# Shaping a helical minibinder against a calponin-homology domain

The target is a calponin-homology (CH) domain-containing protein from Ecdysozoa. The site is a largely helical surface of aromatic and aliphatic side chains, bordered by arginines and a lysine.

Target sequence: MATRTNIFKQMERVNSSTSPRVMNPNSIKEALLRWVQSRIKGYPNVNVTNFSSSWADGMAFCALIHRFAPDAFDFTRLDPKNRRQNFELAFRVAE

Starting binder, 71 residues: MLEKIKELLKKKPKTEEEFYKLVDKAFDYAAEYLYEILNSGEEFDEEKEKELAIIIVISAAILLSYFYRNN

Predicted complex (target, then binder):
């Protein structure tokens, strides 16, 4: 598996003019959003732009967990309309 | 962490808008977890990334039980 520079460490470098310290909540949540987007890059039918409505059909949850367990299921057979099934699958894989 | 998310979901959203607000709040807790890792001196390696992903997805399971009953 290819190793990538950690996106959060890059954001810390941008703040290097101050000592390592508390990022404000919005900066951390933005970093989390970018992290999620980076991990699920290339997954079809997934468009994460926020931490609310983008997750409503369950596809983003499935994409995220599939990224770390790619042999657990076939992401290409999922349907955004099957919200209940999508949530259930993602939970079953994550546990 | 998961305990805080479970407490949040006790509110049992009645509308899709309330659901969106709860999900957004759950990600606030996930961001706090990430902040703790970044400030702890621990490396944010692939294992920590897996833990973060698991926390996020398990949070959705609590929401799923609600939506099963009402959708």

The binder initially engages through its second and third helices. Helix 2 lies against the target's Ile28, Lys29, Phe51 and Trp55, while helix 3 runs from the target's Trp35 and Phe68 past Phe61 to Phe87 and Phe91. All structures and outcomes described here are predictions from models, with no experimental test behind them.

## Along helix 3

With E46W+E49K+A60V, the modelled interface deteriorates relative to the starting design. Binder Glu49 had packed against the target's Trp35 and Phe68 and paired with Arg39; lysine does neither, perhaps repelled by the arginine. Trp46 and Val60 find no stable partners, and the binder shifts.

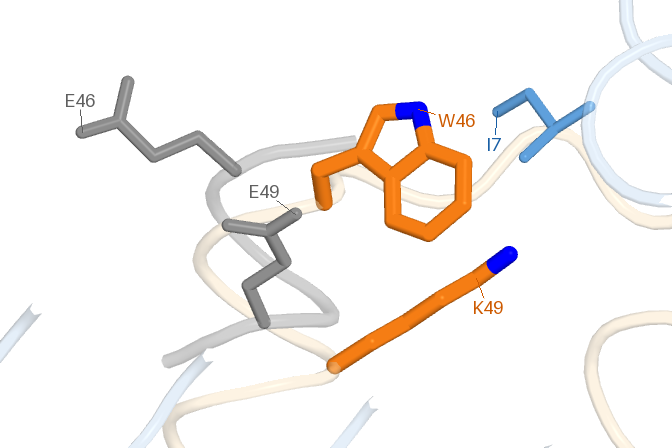
E49K and E46W near target Ile7, with the old binder laid onto the new pose (old side chains gray, new orange, target residues blue). These views use one predicted model apiece and draw its polar contacts as dashes; a bond that most other predictions lack is treated as absent in the text.

F19E+F44H+A61L is predicted to weaken binding. The binder's loop residue Phe44 had touched target Phe8 and made a backbone hydrogen bond to Asn6, and histidine loses both, a plausible cost. Binder Leu61 meets target Phe91 as alanine did, and position 19 remains unengaged.

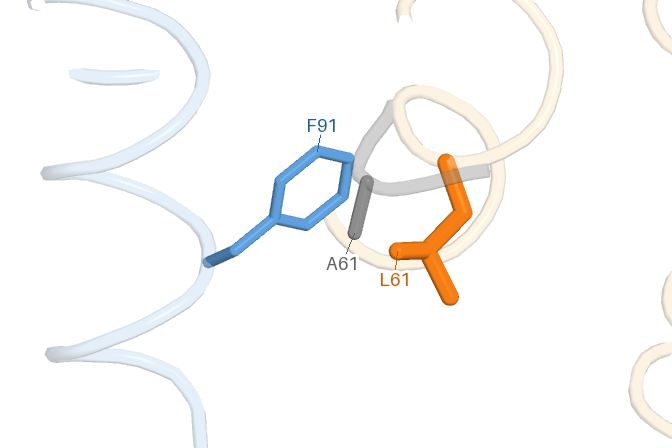
A61L beside target Phe91.

E49Q alone improves the modelled interface and becomes the running best. The helix 3 glutamine gives up the salt bridge to target Arg39, but still packs against Trp35 and Phe68 and adds a hydrogen bond to Trp35. A polar group able to pair with the indole seems to suit this spot.

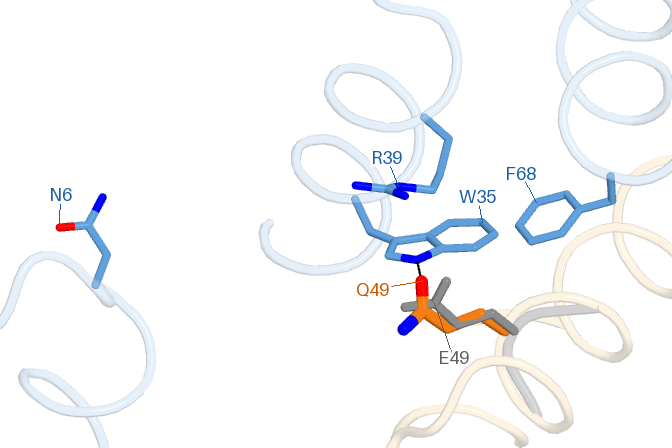
E49Q among target Asn6, Trp35, Arg39 and Phe68.

A61L+L64F+S65M is predicted to strengthen binding greatly, and all three substitutions are kept. Late in helix 3, alanine and serine had only grazed the target. Now Leu61 contacts the target's Phe61, Phe87, Ala90 and Phe91, and Met65 covers Phe87, Glu88 and Phe91. Binder Phe64 extends leucine's reach to target Trp55 and Ala56. Fuller burial of this aromatic patch is the likely explanation, though the credit is shared: A61L also appeared in an earlier variant that fell short.

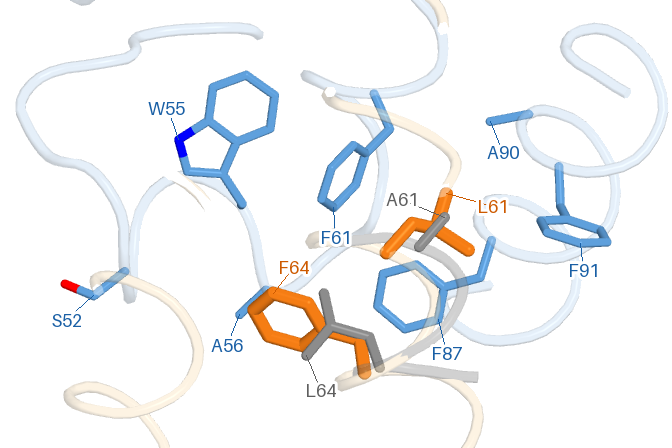
L64F and A61L against target Trp55, Ala56, Phe61, Phe87, Ala90 and Phe91.

## Helices 2 and 3 across the aromatic surface

The modelled interface deteriorates sharply with Y20H+F27Y+L38N+G41W, which yields no reliable pose. In helix 2 of the running best, Tyr20 rests on target Ser52 and Ser53, Phe27 on Phe51 and Trp55, and Leu38 on Ile7, Phe8, Met11 and Met23; loop residue Gly41 only brushes target Arg4. Adding polarity at hydrophobic contacts may be costly, but the four substitutions cannot be separated.

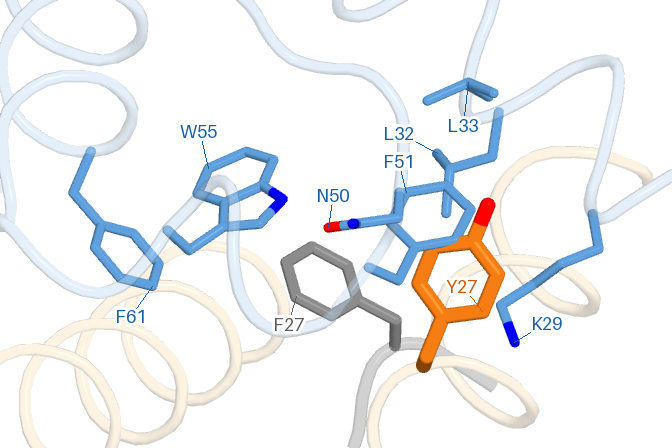
F27Y near target Leu32, Phe51 and Trp55, with the variant laid onto the earlier design's pose.

For F27V+Q49V+V57M, predicted binding is also much weaker, and the binder cannot be placed with confidence. Valine would offer less surface than the ring at binder position 27 and cannot make Gln49's hydrogen bond. Methionine may crowd the spot where binder Val57 meets target Ala90 and Ala94.

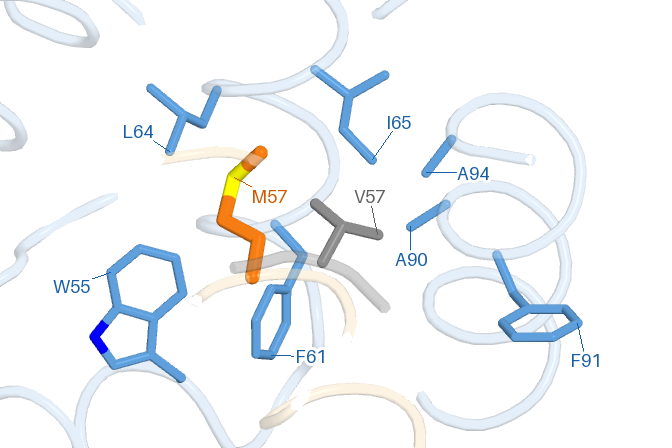
V57M among target Phe61, Leu64, Ile65, Ala90, Phe91 and Ala94.

L52M+L61F+F64E causes a large deterioration of the modelled interface. Binder Glu64 gains a salt bridge to target Arg83 but abandons Trp55, Ala56 and Phe61. The phenylalanine at binder position 61 loses target Phe61 and Ala90, and Met52 loses target Trp35. A peripheral ion pair seems a poor exchange for so much nonpolar packing.

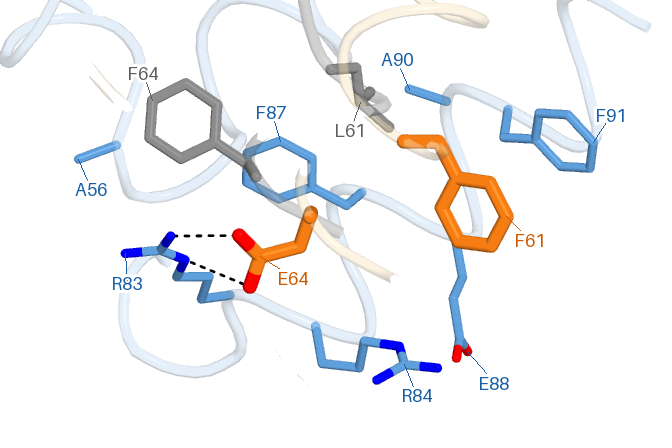
L61F and F64E near target Ala56, Arg83, Phe87, Glu88 and Phe91.

F27W+A53V+L61W is expected to weaken binding severely. Yet binder Trp27 adds contacts with target Leu32 and Val36 and a hydrogen bond to the Phe51 backbone, while binder Val53 newly reaches Trp35 and Ile65. Binder Trp61, like phenylalanine before it, loses target Phe61 and Ala90. Large rings may fit poorly there, although contacts alone hardly explain so large a drop.

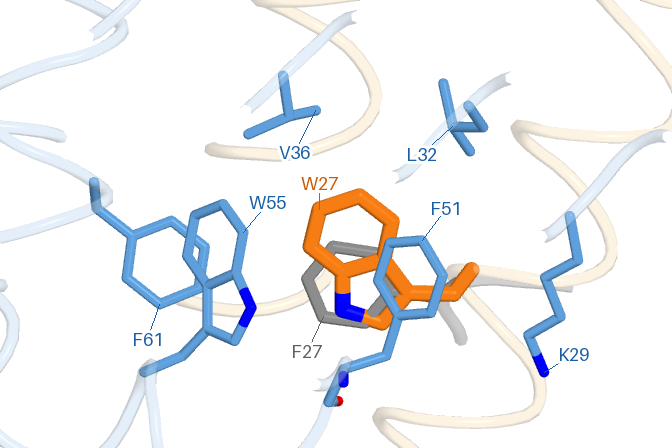
F27W among target Leu32, Val36, Phe51 and Trp55.

Under L52F+I62L+M65I, the modelled interface deteriorates. In helix 3, Phe52 keeps the target's Leu32 and Trp35, and Leu62 keeps Phe91. The clearest local change is at binder position 65, where the shorter, branched isoleucine touches target Phe91 but no longer reaches Phe87 or Glu88.

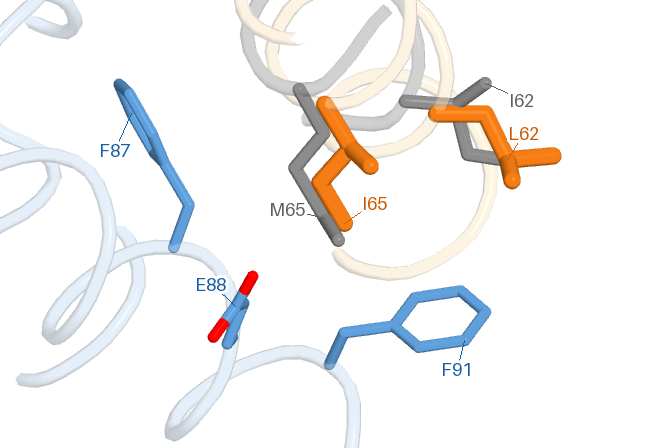
M65I and I62L beside target Phe87, Glu88 and Phe91.

## Margins and flanks of the interface

E17K leaves predicted binding essentially unchanged, and the running best stands. Neither side chain at this helix 2 position holds a steady contact with the target, which probably explains why reversing the charge matters so little.

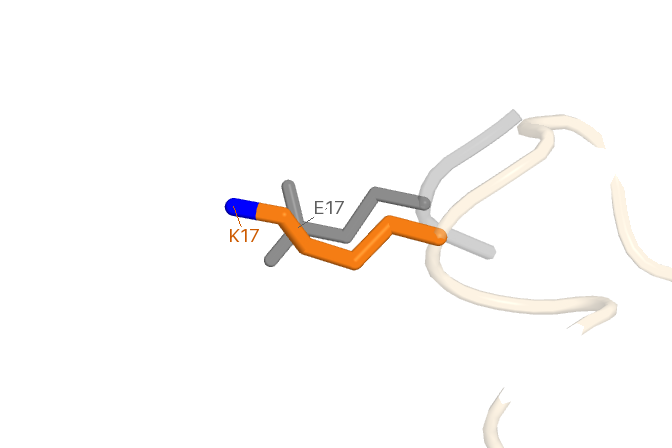
E17K, with no target residue close enough to be drawn.

The reversion Q49E makes no appreciable difference to the modelled interface, so glutamine stays. This time the binder's glutamate keeps the hydrogen bond to target Trp35 while restoring the Arg39 salt bridge. Glutamine's earlier advantage thus seems to depend on context, and may reflect the hydrogen bond more than the loss of charge.

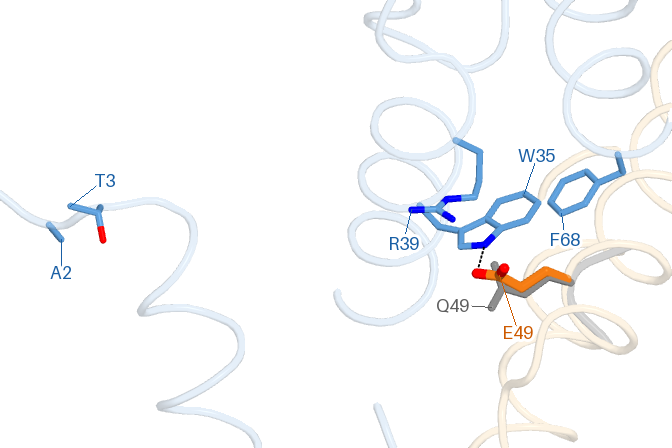
Q49E near target Trp35, Arg39 and Phe68.

F27L+L34K+E43K+E46F is predicted to weaken binding drastically, leaving no dependable pose. Binder Phe27 loses its ring, and a charge replaces Leu34, which had packed against the target's Ile28, Ala31 and Leu32. Either could be disruptive. Of the binder's two replaced glutamates, Glu43 had merely skimmed target Arg4, and Glu46 had leaned on Phe68.

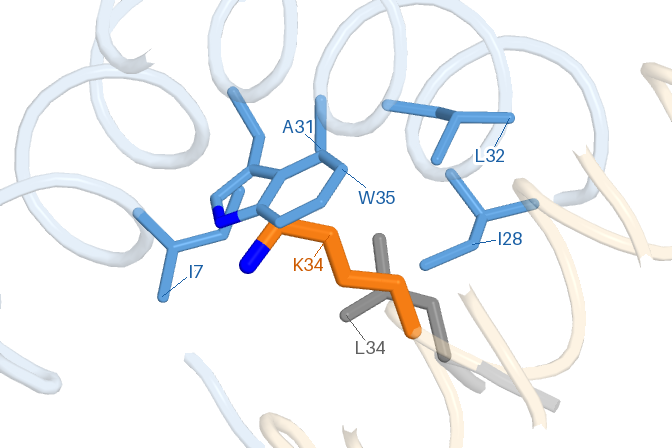
L34K near target Ile28, Ala31, Leu32 and Trp35, with the variant laid onto the earlier design's pose.

The modelled interface improves with I54K+I55K+A60V+I62L, the new running best. These helix 3 lysines replace isoleucines that had little or no target contact, and lysine is better suited to solvent. Binder Val60 and Leu62 retain target Phe61 and Phe91, respectively, while binder Ile58 picks up Ala94 and Glu95. Both A60V and I62L appeared in unsuccessful combinations, and the source of the gain is uncertain.

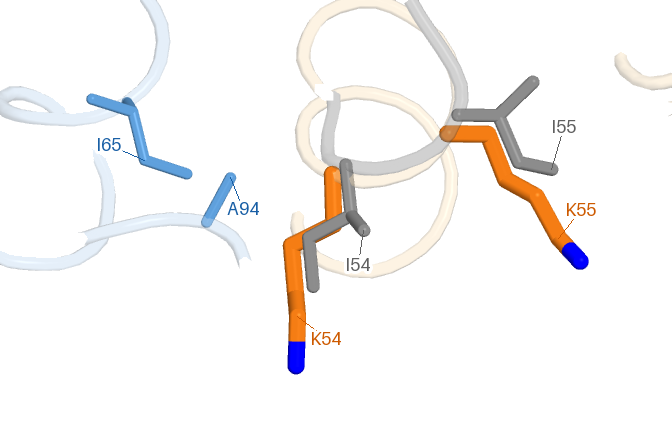
I54K and I55K near target Ile65 and Ala94.

## Helix 1 and the target's N-terminal segment

K11L+Y33E+L34H+F67Y is predicted to strengthen binding and is carried forward. In helix 1, Lys11 had no stable partner, whereas leucine packs against the target's Ile7, Phe8 and Met11. The following binder loop also engages, with Lys12 making a backbone hydrogen bond to target Arg4 and Pro13 resting on Phe8. Binder His34 keeps target Ala31 and Leu32 but loses Phe8, and positions 33 and 67 remain unengaged. The new hydrophobic patch is the likeliest contributor, though no variant isolates it.

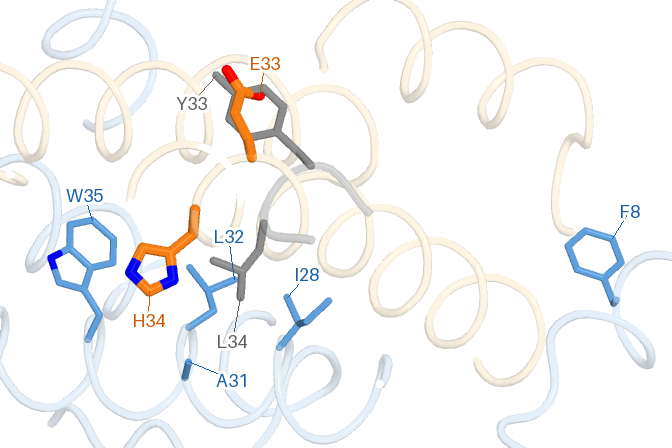
L34H and Y33E near target Phe8, Ile28, Ala31, Leu32 and Trp35.

Predicted binding weakens with L8M+L52F+A53S. In helix 3, Phe52 adds target Leu32 to its Trp35 contact, and Ser53 puts a hydroxyl against the nonpolar target Leu64 and Phe68, where alanine had sat. In helix 1, Met8 loses leucine's glancing contact with target Met11, and Leu11 lets go of Phe8 and Met11. Loosening that patch may account for the decline.

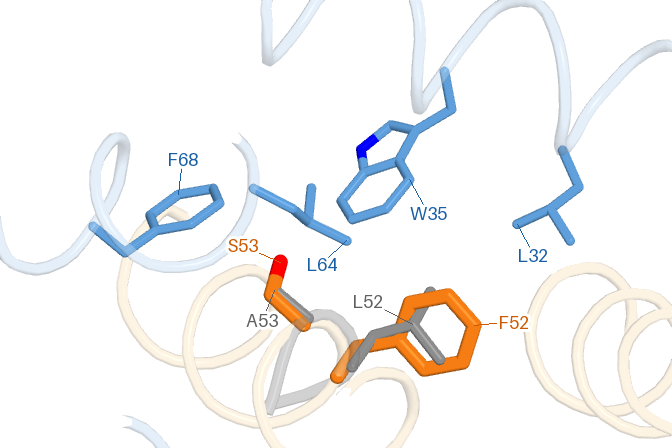
A53S and L52F against target Leu32, Trp35, Leu64 and Phe68.

With L8V+P13W+A31F+Y68F, the modelled interface deteriorates greatly and the pose moves. Binder Phe31 trades target Ile28 for Phe51, and its bulk may displace helix 2. Binder Trp13 loses proline's contact with target Phe8, Val8 has no partner, and Leu11 again releases Phe8 and Met11. Binder Phe68 gains contact with target Arg84, including a backbone hydrogen bond, apparently without compensating.

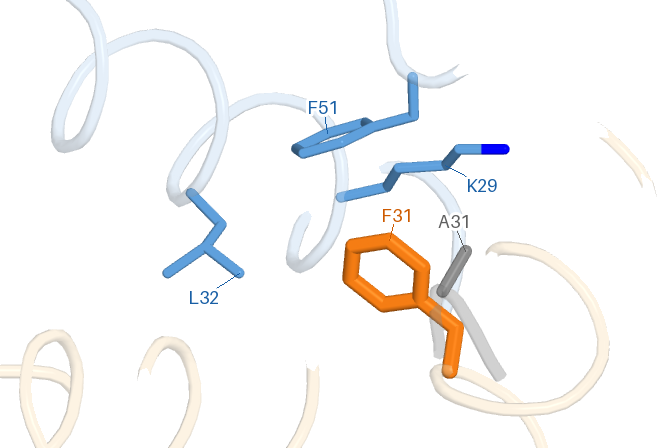
A31F beside target Lys29, Leu32 and Phe51, with the old binder laid onto the new pose.

## The assembled interface

The best design overall combines E49Q, A61L+L64F+S65M, I54K+I55K+A60V+I62L and K11L+Y33E+L34H+F67Y. Its modelled interface is confidently predicted and greatly improved over the start.

Final binder: MLEKIKELLKLKPKTEEEFYKLVDKAFDYAAEEHYEILNSGEEFDEEKQKELAKKIVISVLLLFMYYYRNN

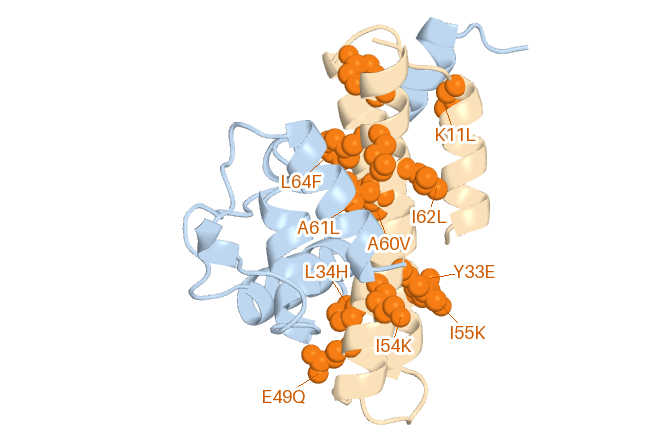
The final complex, with the target pale blue, the binder pale orange and side chains that differ from the start as orange spheres.

The predictions favor broad, well-fitted hydrophobic coverage of this target. At binder positions 61, 64 and 65, that means leucine, phenylalanine and methionine over the target's Trp55, Phe61, Phe87 and Phe91. They also favor binder Phe27 against target Phe51 and Trp55; every replacement fared badly, though always alongside other substitutions. Binder Leu11 and Pro13 extend the coverage to the patch around target Phe8.

At binder position 49, the models favor glutamine or glutamate hydrogen-bonded to target Trp35. Binder Asp24 and Asp28 complement target Arg13 and Lys29, although neither was varied. Small side chains appear to suit binder positions 31, 53 and 57, and lysine is tolerated at the largely unengaged positions 17, 54 and 55.

Judging from combined substitutions, the predictions argue against large rings at binder positions 31 and 61, lysine at 34 or 49, and giving up aromatic packing at 64 for a salt bridge.